# Fitting a helical minibinder to a DUF309 protein

The target, a DUF309 domain-containing protein from Rhodobacterales: MAWTGPLTLPPEPYFPGQNTRPSETYFAPFKAGVSGGVGELEECAAFSAGLSAFGERYYWEAHEFWEPVWMALPQNSVEKLFLRGLIQLANAGLKARMGKDGAALRILKLADAALAEALVRAGDAPILGMSRGAVQGLRRQAIEDSASIVHYDA

The starting design, a 91-residue minibinder: MKKKKKKKAIKIGQRAIDILRRKAKRNPRQRERYAEEIKRLQEIFDRYLFDSDFGPDAEDALELLERIISSGKIDPDDLLFLFERLLSWYE

Backbone model:
């Protein structure tokens, strides 16, 4: 049913237009079990794989793992809004790593807006098991490759 | 990209933009929120009408966009998000 084996990331992160897009075989086992309500989705292999990929600075892969989870989350839920924000944070990190700072900043603003709204709606409660501090950590990592975005935050 | 795929992509993209415009028009507060993004999306989409190079990443985003439009449960924020994803590959 759901994939429970270890995560194997491609040999290098994918940068669209610059290197080879990874085989779907890296993602398909994790995507196959994406179903259920918010609780099941929070604990599914695809969601945790996305967090692991994000932490490895495999930003395109993080968004690829998270996309089916986002599709499955209930319409208008705080969790769907939050995951949209996380996906955009990964996309900003991707563009920053590609040296596309203008796109990275624009996408970061979209991520910030979605994440801020989700966190207001949730108050102090975690969203998909993530605290405010965990989100700040992901955001800090995503922007570290762009000097212009670090300046924007200052 | 083959002529059939390009025609389909143009149709899906234009339909998504039309849906966003109608949703924004029906809610004046949403109009300002979405106006700059719709303008930017339309400008980039118009640029790619004559470009044959929709790579596989763009094709994936278009397929997902088509699935959401076909579902009948269309959230403007989801359409904007997917369109942003599509167009970010061309920036």
């Amino acid at each position: 049913m759901a994939w429970t084996g270890p995560l194997t990331l491609p040999p290098e992160p994918y940068f669209p237009g610059q290197n080879t897009r990874p085989s779907e075989t890296y993602f398909a086992p994790f995507k196959a079990g994406v179903s259920g309500g918010v609780g099941e989705l929070e604990e599914c292999a695809a969601f945790s794989a996305g967090l692991s990929a994000f932490g490895e600075r495999y930003y395109w892969e993080a968004h690829e793992f998270w996309e089916p989870v986002w599709m499955a989350l209930p319409q208008n839920s705080v969790e769907k809004l939050f995951l949209r924000g996380l996906i955009q944070l990964a996309n900003a990190g991707l563009k920053a790593r590609m040296g596309k700072d203008g796109a990275a900043l624009r996408i970061l603003k979209l991520a910030d807006a979605a994440l801020a709204e989700a966190l207001v709606r949730a108050g102090d409660a975690p969203i998909l098991g993530m605290s405010r501090g965990a989100v700040q950590g992901l955001r800090r990592q995503a922007i570290e490759d762009s000097a212009s975005i670090v300046h924007y935050d200052a | 990209m083959k002529k059939k795929k390009k025609k389909k992509a143009i149709k899906i993209g234009q339909r998504a933009i039309d849906i966003l415009r109608r949703k924004a028009k029906r809610n004046p507060r949403q109009r300002e929120r979405y106006a700059e993004e719709i303008k930017r999306l339309q400008e980039i989409f118009d640029r790619y009408l004559f470009d044959s190079d929709f790579g596989p990443d763009a094709e994936d985003a278009l397929e997902l966009l088509e699935r959401i439009i076909s579902s009948g449960k269309i959230d403007p924020d989801d359409l904007l998000f997917l369109f942003e994803r599509l167009l970010s590959w061309y920036e």

The site on the target was largely helical. It offered nonpolar side chains such as W70, M71 and I87, the acids E64 and E67, the bases R84, K95 and R106, and the polar H63, Q88 and N91. Neighboring loops contributed residues including Y14 and R21.

All structures here were computed, and every reported effect rests on a model's assessment of the interface, with nothing measured. Each mutant was compared with the running best, initially the starting design, which the model could not place on the target with confidence.

## The binder's fourth helix and adjoining loop

D77->G, in the binder's fourth helix, made the modelled interaction weaker. Neither version had a reliable placement, so no contact could account for the difference. Glycine removes the charge and makes the backbone more flexible, which generally costs helix stability.

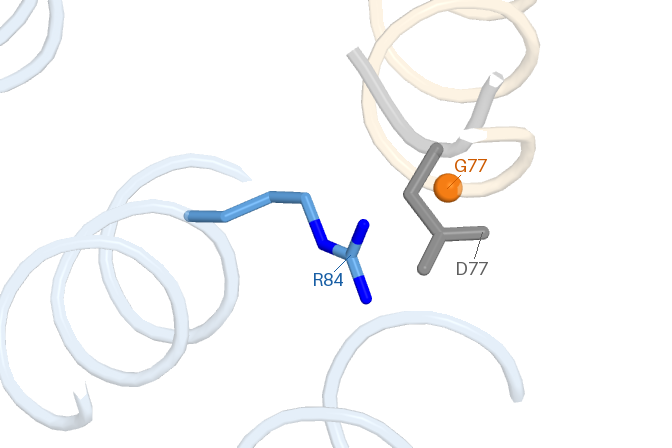
Binder mutation D77->G with target R84, showing the old side chain in gray, the new one in orange and target residues in blue. Here and below, any dashes link polar atoms that lie close in one sampled model; the text counts only contacts that most of the models share.

Combining D75->E in the adjoining loop with D77->N gave a predicted loss. One mutation lengthened an acid and the other replaced an acid with a neutral amide. The binder's position remained uncertain, and the effects of the two could not be separated.

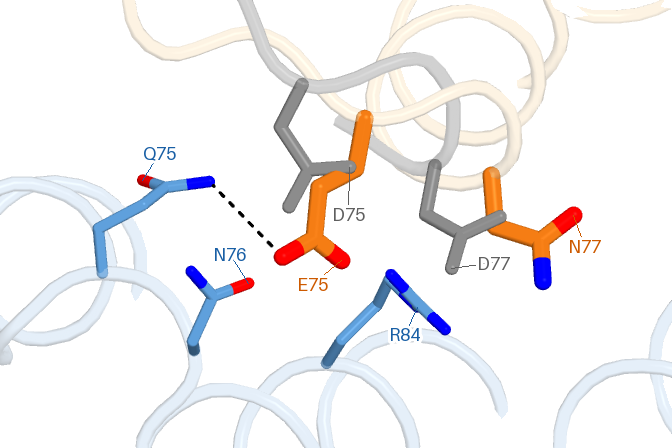
Binder mutations D75->E and D77->N with target Q75, N76 and R84.

With F81->A, also in the fourth helix, the modelled interface deteriorated. Alanine suits a helix but offers far less nonpolar surface than a phenyl ring. That missing surface may have mattered, although this mutant had no dependable docking arrangement in which to check.

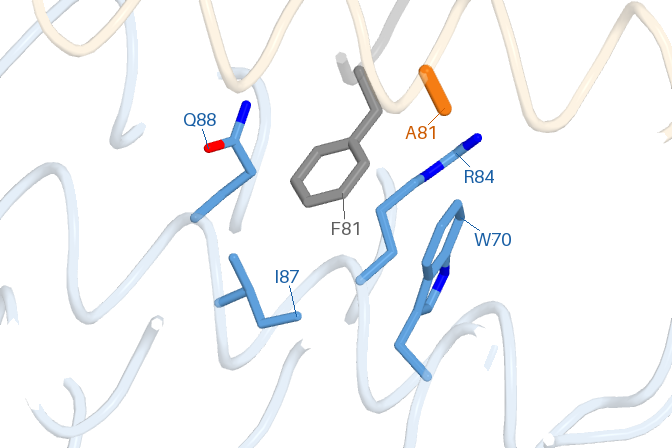
Binder mutation F81->A with target W70, R84, I87 and Q88.

## The binder's third helix

D60->E and R67->H, made together in the third helix, weakened the modelled interaction. The first extended a negative charge, while the second exchanged a long cation for a shorter, mostly neutral ring. No trustworthy complex emerged to show which was responsible.

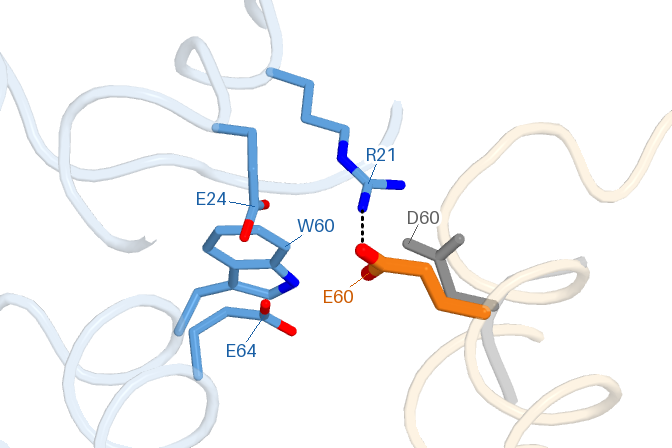
Binder mutation D60->E with target R21, E24, W60 and E64.

D60->P on its own brought a predicted loss, with the binding mode still unresolved. Proline lacks the backbone NH that a helix uses for hydrogen bonding and may have distorted this one. Since the preceding mutant had kept an acid here and also lost ground, charge alone could not explain both results.

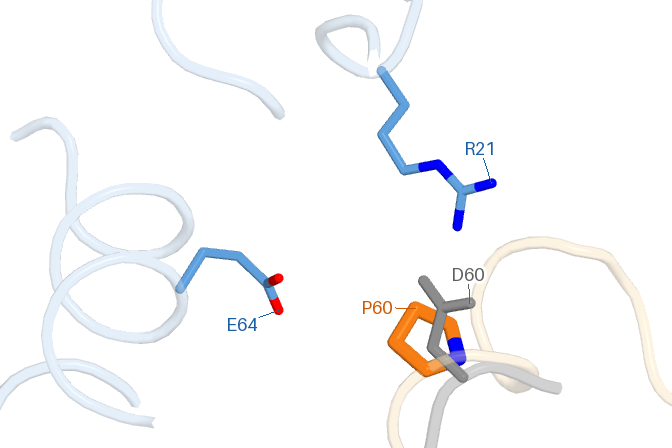
Binder mutation D60->P with target R21 and E64.

The modelled interface deteriorated with D57->F, near the start of the same helix. An aromatic ring gains packing surface at the price of aspartate's salt bridges and hydrogen bonds. The complex stayed too uncertain to reveal how that trade played out.

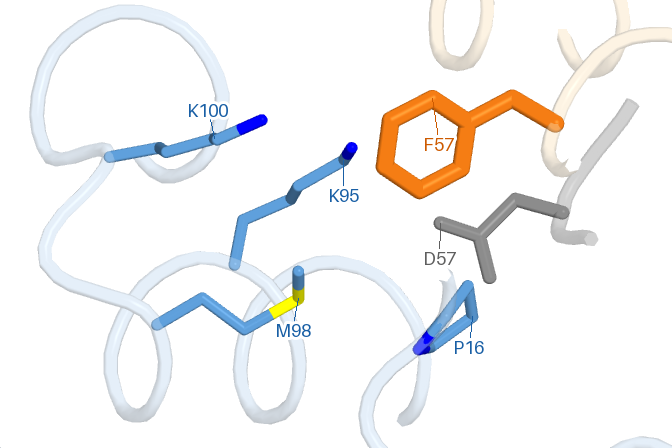
Binder mutation D57->F with target P16, K95, M98 and K100, the old binder superimposed on the new pose.

## The binder's C-terminal region and second helix

E91->N, at the binder's C-terminus, produced a predicted loss. The side chain became shorter and neutral, and so unable to form a salt bridge, but there was no credible placement to identify any partner.

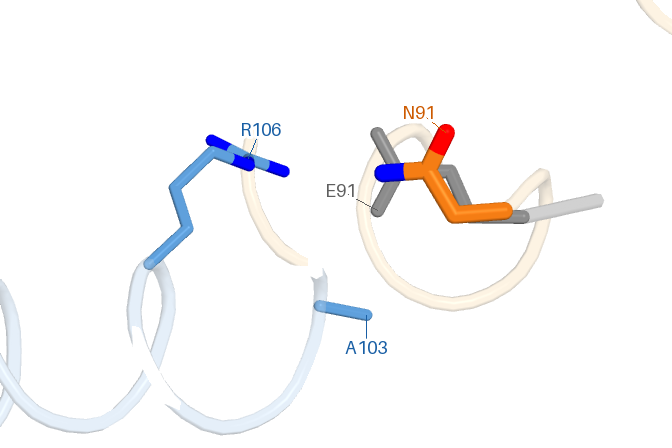
Binder mutation E91->N with target A103 and R106.

After D78->P in the fourth helix, the modelled interaction was weaker. The mutation both removed a carboxylate and constrained the backbone. Either might have contributed, as the model still found no convincing fit.

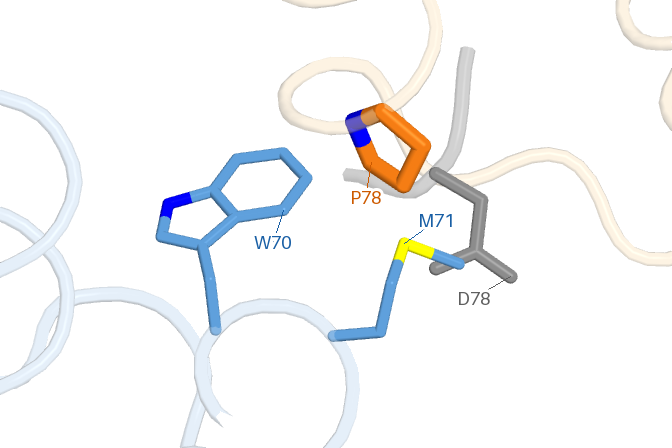
Binder mutation D78->P with target W70 and M71, the old binder superimposed on the new pose.

R40->Q, in the second helix, caused the modelled interface to deteriorate. Glutamine kept some hydrogen-bonding ability while giving up charge and reach. With the docking unsettled, the result had no structural explanation.

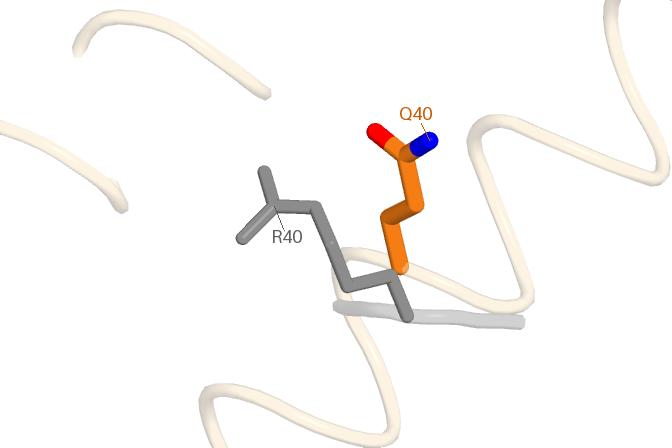
Binder mutation R40->Q, with the old binder superimposed on the new pose and no target residue near enough to draw.

E84->Y, in the fourth helix, led to a predicted loss. It replaced a flexible acid with a bulky, neutral ring, again without yielding a well-defined complex. The starting design remained the running best.

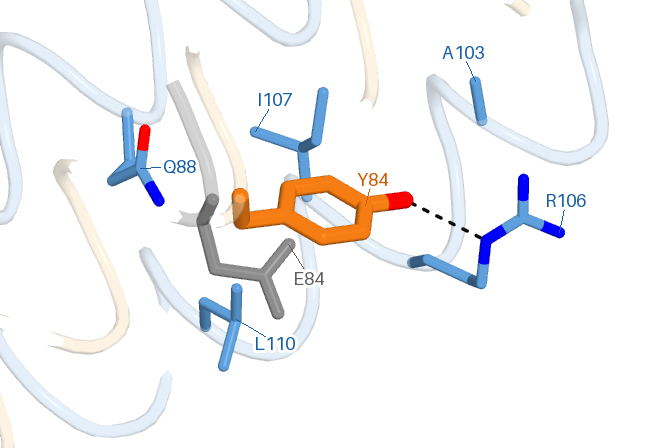
Binder mutation E84->Y with target Q88, A103, R106, I107 and L110.

## Side chains along the binder's third and fourth helices

I68->E in the third helix, together with W89->I in the fourth, made the modelled interaction far stronger. Where no placement had been reliable before, binder E68 now packed against target W70, while binder I89 had no persistent contact with the target.

Glutamate's methylene groups can lie against an aromatic ring while its charged tip stays in water. Removing the large tryptophan might also have altered the binder's own packing or cleared an obstacle to docking. Neither mutation was tested alone, so the credit belonged to the pair, and both were carried forward in the new running best.

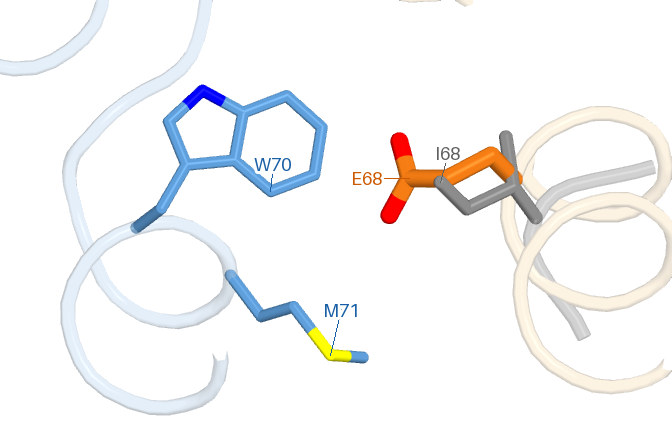
Binder mutation I68->E with target W70 and M71.

A61->K, in the third helix, gave a predicted gain. The alanine had made no steady contact with the target. The lysine formed salt bridges with target E64 and E67, and both hydrogen-bonded to and packed against target H63. Its length and positive charge probably allowed it to reach an acidic patch that a methyl group could not use.

Other contacts shifted too. Binder D57 came to rest against target W60, and binder D60 moved near the like-charged target E24. The backbone hydrogen bond from binder P56 to target R21 disappeared, as did the packing of binder R67 on target M71. The gain was the net result of these changes, and K61 joined the running best.

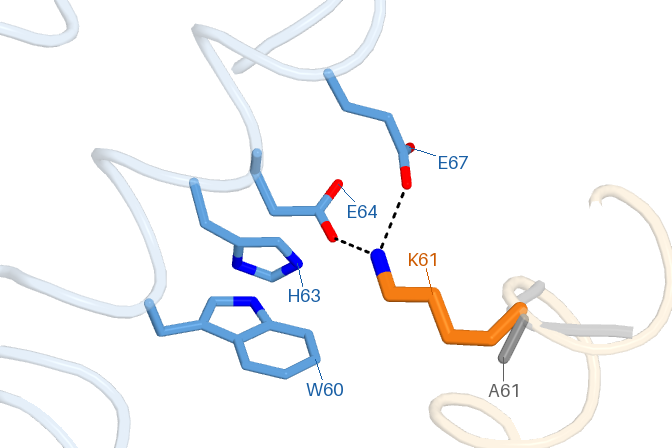
Binder mutation A61->K with target W60, H63, E64 and E67.

With D78->W, the modelled interface deteriorated sharply. In the running best, binder D78 had packed against target W70 and formed a salt bridge with target R84. The mutant could no longer be placed with confidence. Tryptophan might seem a natural neighbor for another tryptophan, but it removed the arginine's charge partner and may have been too large for the space.

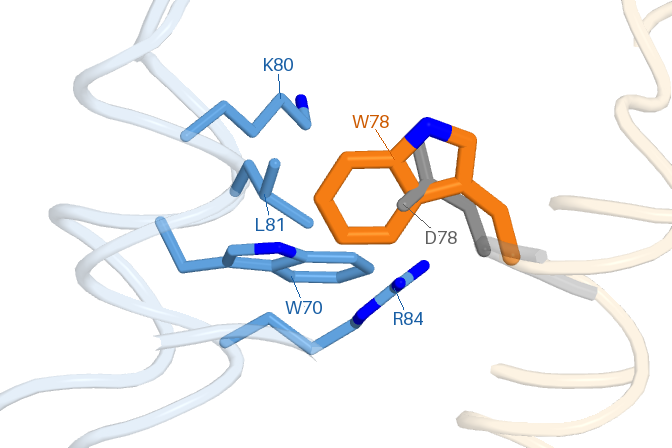
Binder mutation D78->W with target W70, K80, L81 and R84.

D78->F resulted in a large predicted loss, and the well-defined binding mode again vanished. The smaller ring was evidently no substitute for an aspartate lying between target W70 and R84. Proline, tryptophan and phenylalanine all lacked the negative charge, which suggested a need for it, although proline had been tested in the poorly placed starting design. D78 stayed.

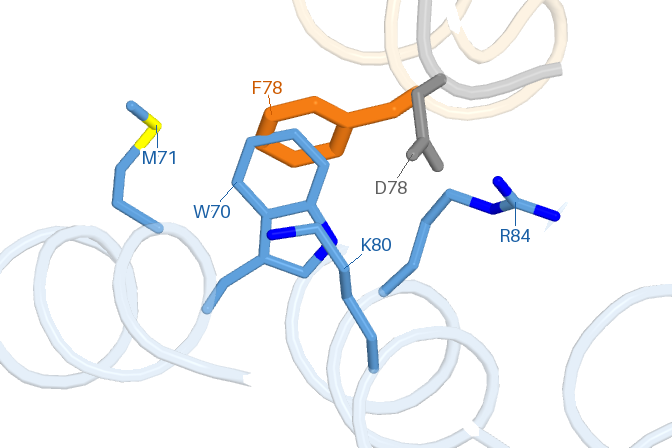
Binder mutation D78->F with target W70, M71, K80 and R84, the mutant superimposed on the earlier design's pose.

## The binder's first helix and the start of its third

A24->L, in the first helix, left the modelled interaction essentially unchanged. Neither side chain touched the target consistently, so the added nonpolar surface apparently had nothing there to pack against. Elsewhere, binder D57 lost its packing on target W60, and binder D60 drew away from target E24. The mutation was not kept.

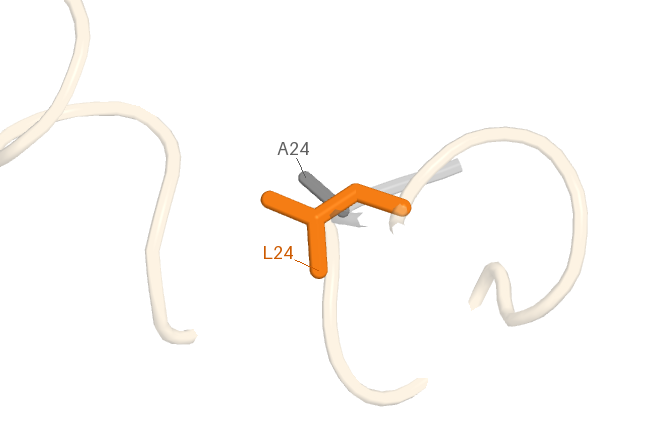
Binder mutation A24->L, with no target residue near enough to draw.

P56->S, at the start of the third helix, made the modelled interaction weaker. The proline had packed against target R21, whereas the serine hydrogen-bonded to that arginine through both backbone and side chain. Exposed hydrogen bonds compete with water and may have been worth less than the ring's packing and rigidity. The running best kept its proline.

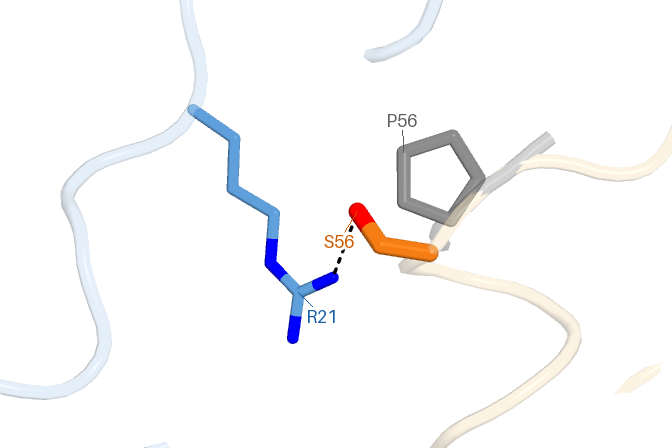
Binder mutation P56->S with target R21.

## The binder's fourth helix opposite target R106

The modelled interface improved with E84->D. Binder E84 had hydrogen-bonded to target Q88, formed a salt bridge with target R106, and packed against target R106 and L110. Aspartate kept the hydrogen bond and the salt bridge but gave up the packing.

The contacts alone did not explain the gain. Perhaps the shorter acid held the same polar partners with less crowding or less loss of flexibility. That reading also fitted the earlier predicted loss with the large, uncharged tyrosine. This mutant became the running best.

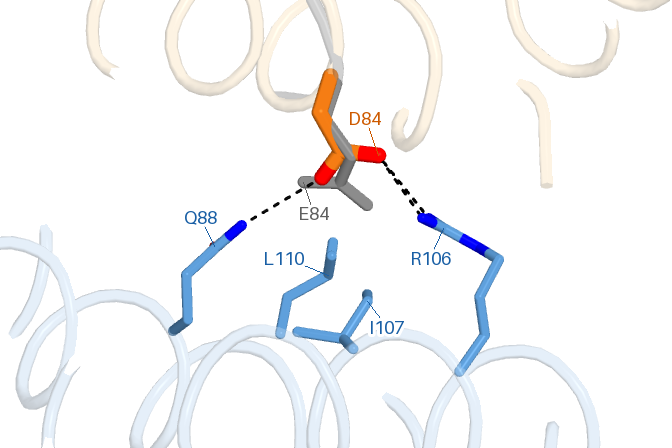
Binder mutation E84->D with target Q88, R106, I107 and L110.

## The whole interface

The best design overall carried A61->K, I68->E, E84->D and W89->I. Its modelled interaction was far stronger than that of the starting design, and its interface was predicted with confidence.

Its sequence: MKKKKKKKAIKIGQRAIDILRRKAKRNPRQRERYAEEIKRLQEIFDRYLFDSDFGPDAEDKLELLEREISSGKIDPDDLLFLFDRLLSIYE

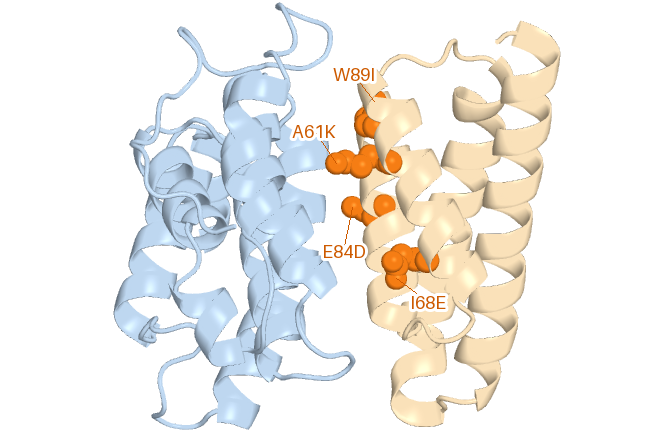
The final complex, with the target in pale blue, the binder in pale orange and side chains that differ from the start as orange spheres.

The predictions favored a nonpolar center bordered by matched charges. At the center, binder F81 packed against target W70, R84, I87 and Q88, a plausible reason for the earlier predicted loss with alanine. Binder L82 also lay against target W70, and binder L64 against target E67 and M71. E68 and I89 were favored as a pair, although neither kept a steady target contact in the final model.

Around the center, the best-supported choices were a long cation at binder position 61 for target E64 and E67, and short acids at positions 78 and 84 for target R84 and R106. Binder E91 also paired with target R106, while binder R40 packed against that arginine despite their like charges. Nearby, binder R85 and the backbone of binder S88 hydrogen-bonded to target N91 and K95, respectively. On the loop side, binder D57 and D60 formed salt bridges with target R21, binder P56 packed against it, and binder D57 also hydrogen-bonded to target Y14.

The predictions argued most clearly against aromatic rings at binder position 78, and also against trading P56 for serine. With less certainty, because those mutants were never reliably placed, they disfavored shrinking F81, putting proline at 60 or 78, and neutralizing the acids at 57, 84 and 91. Overall, they favored preserving the central packing and meeting the surrounding target charges with oppositely charged side chains of suitable length.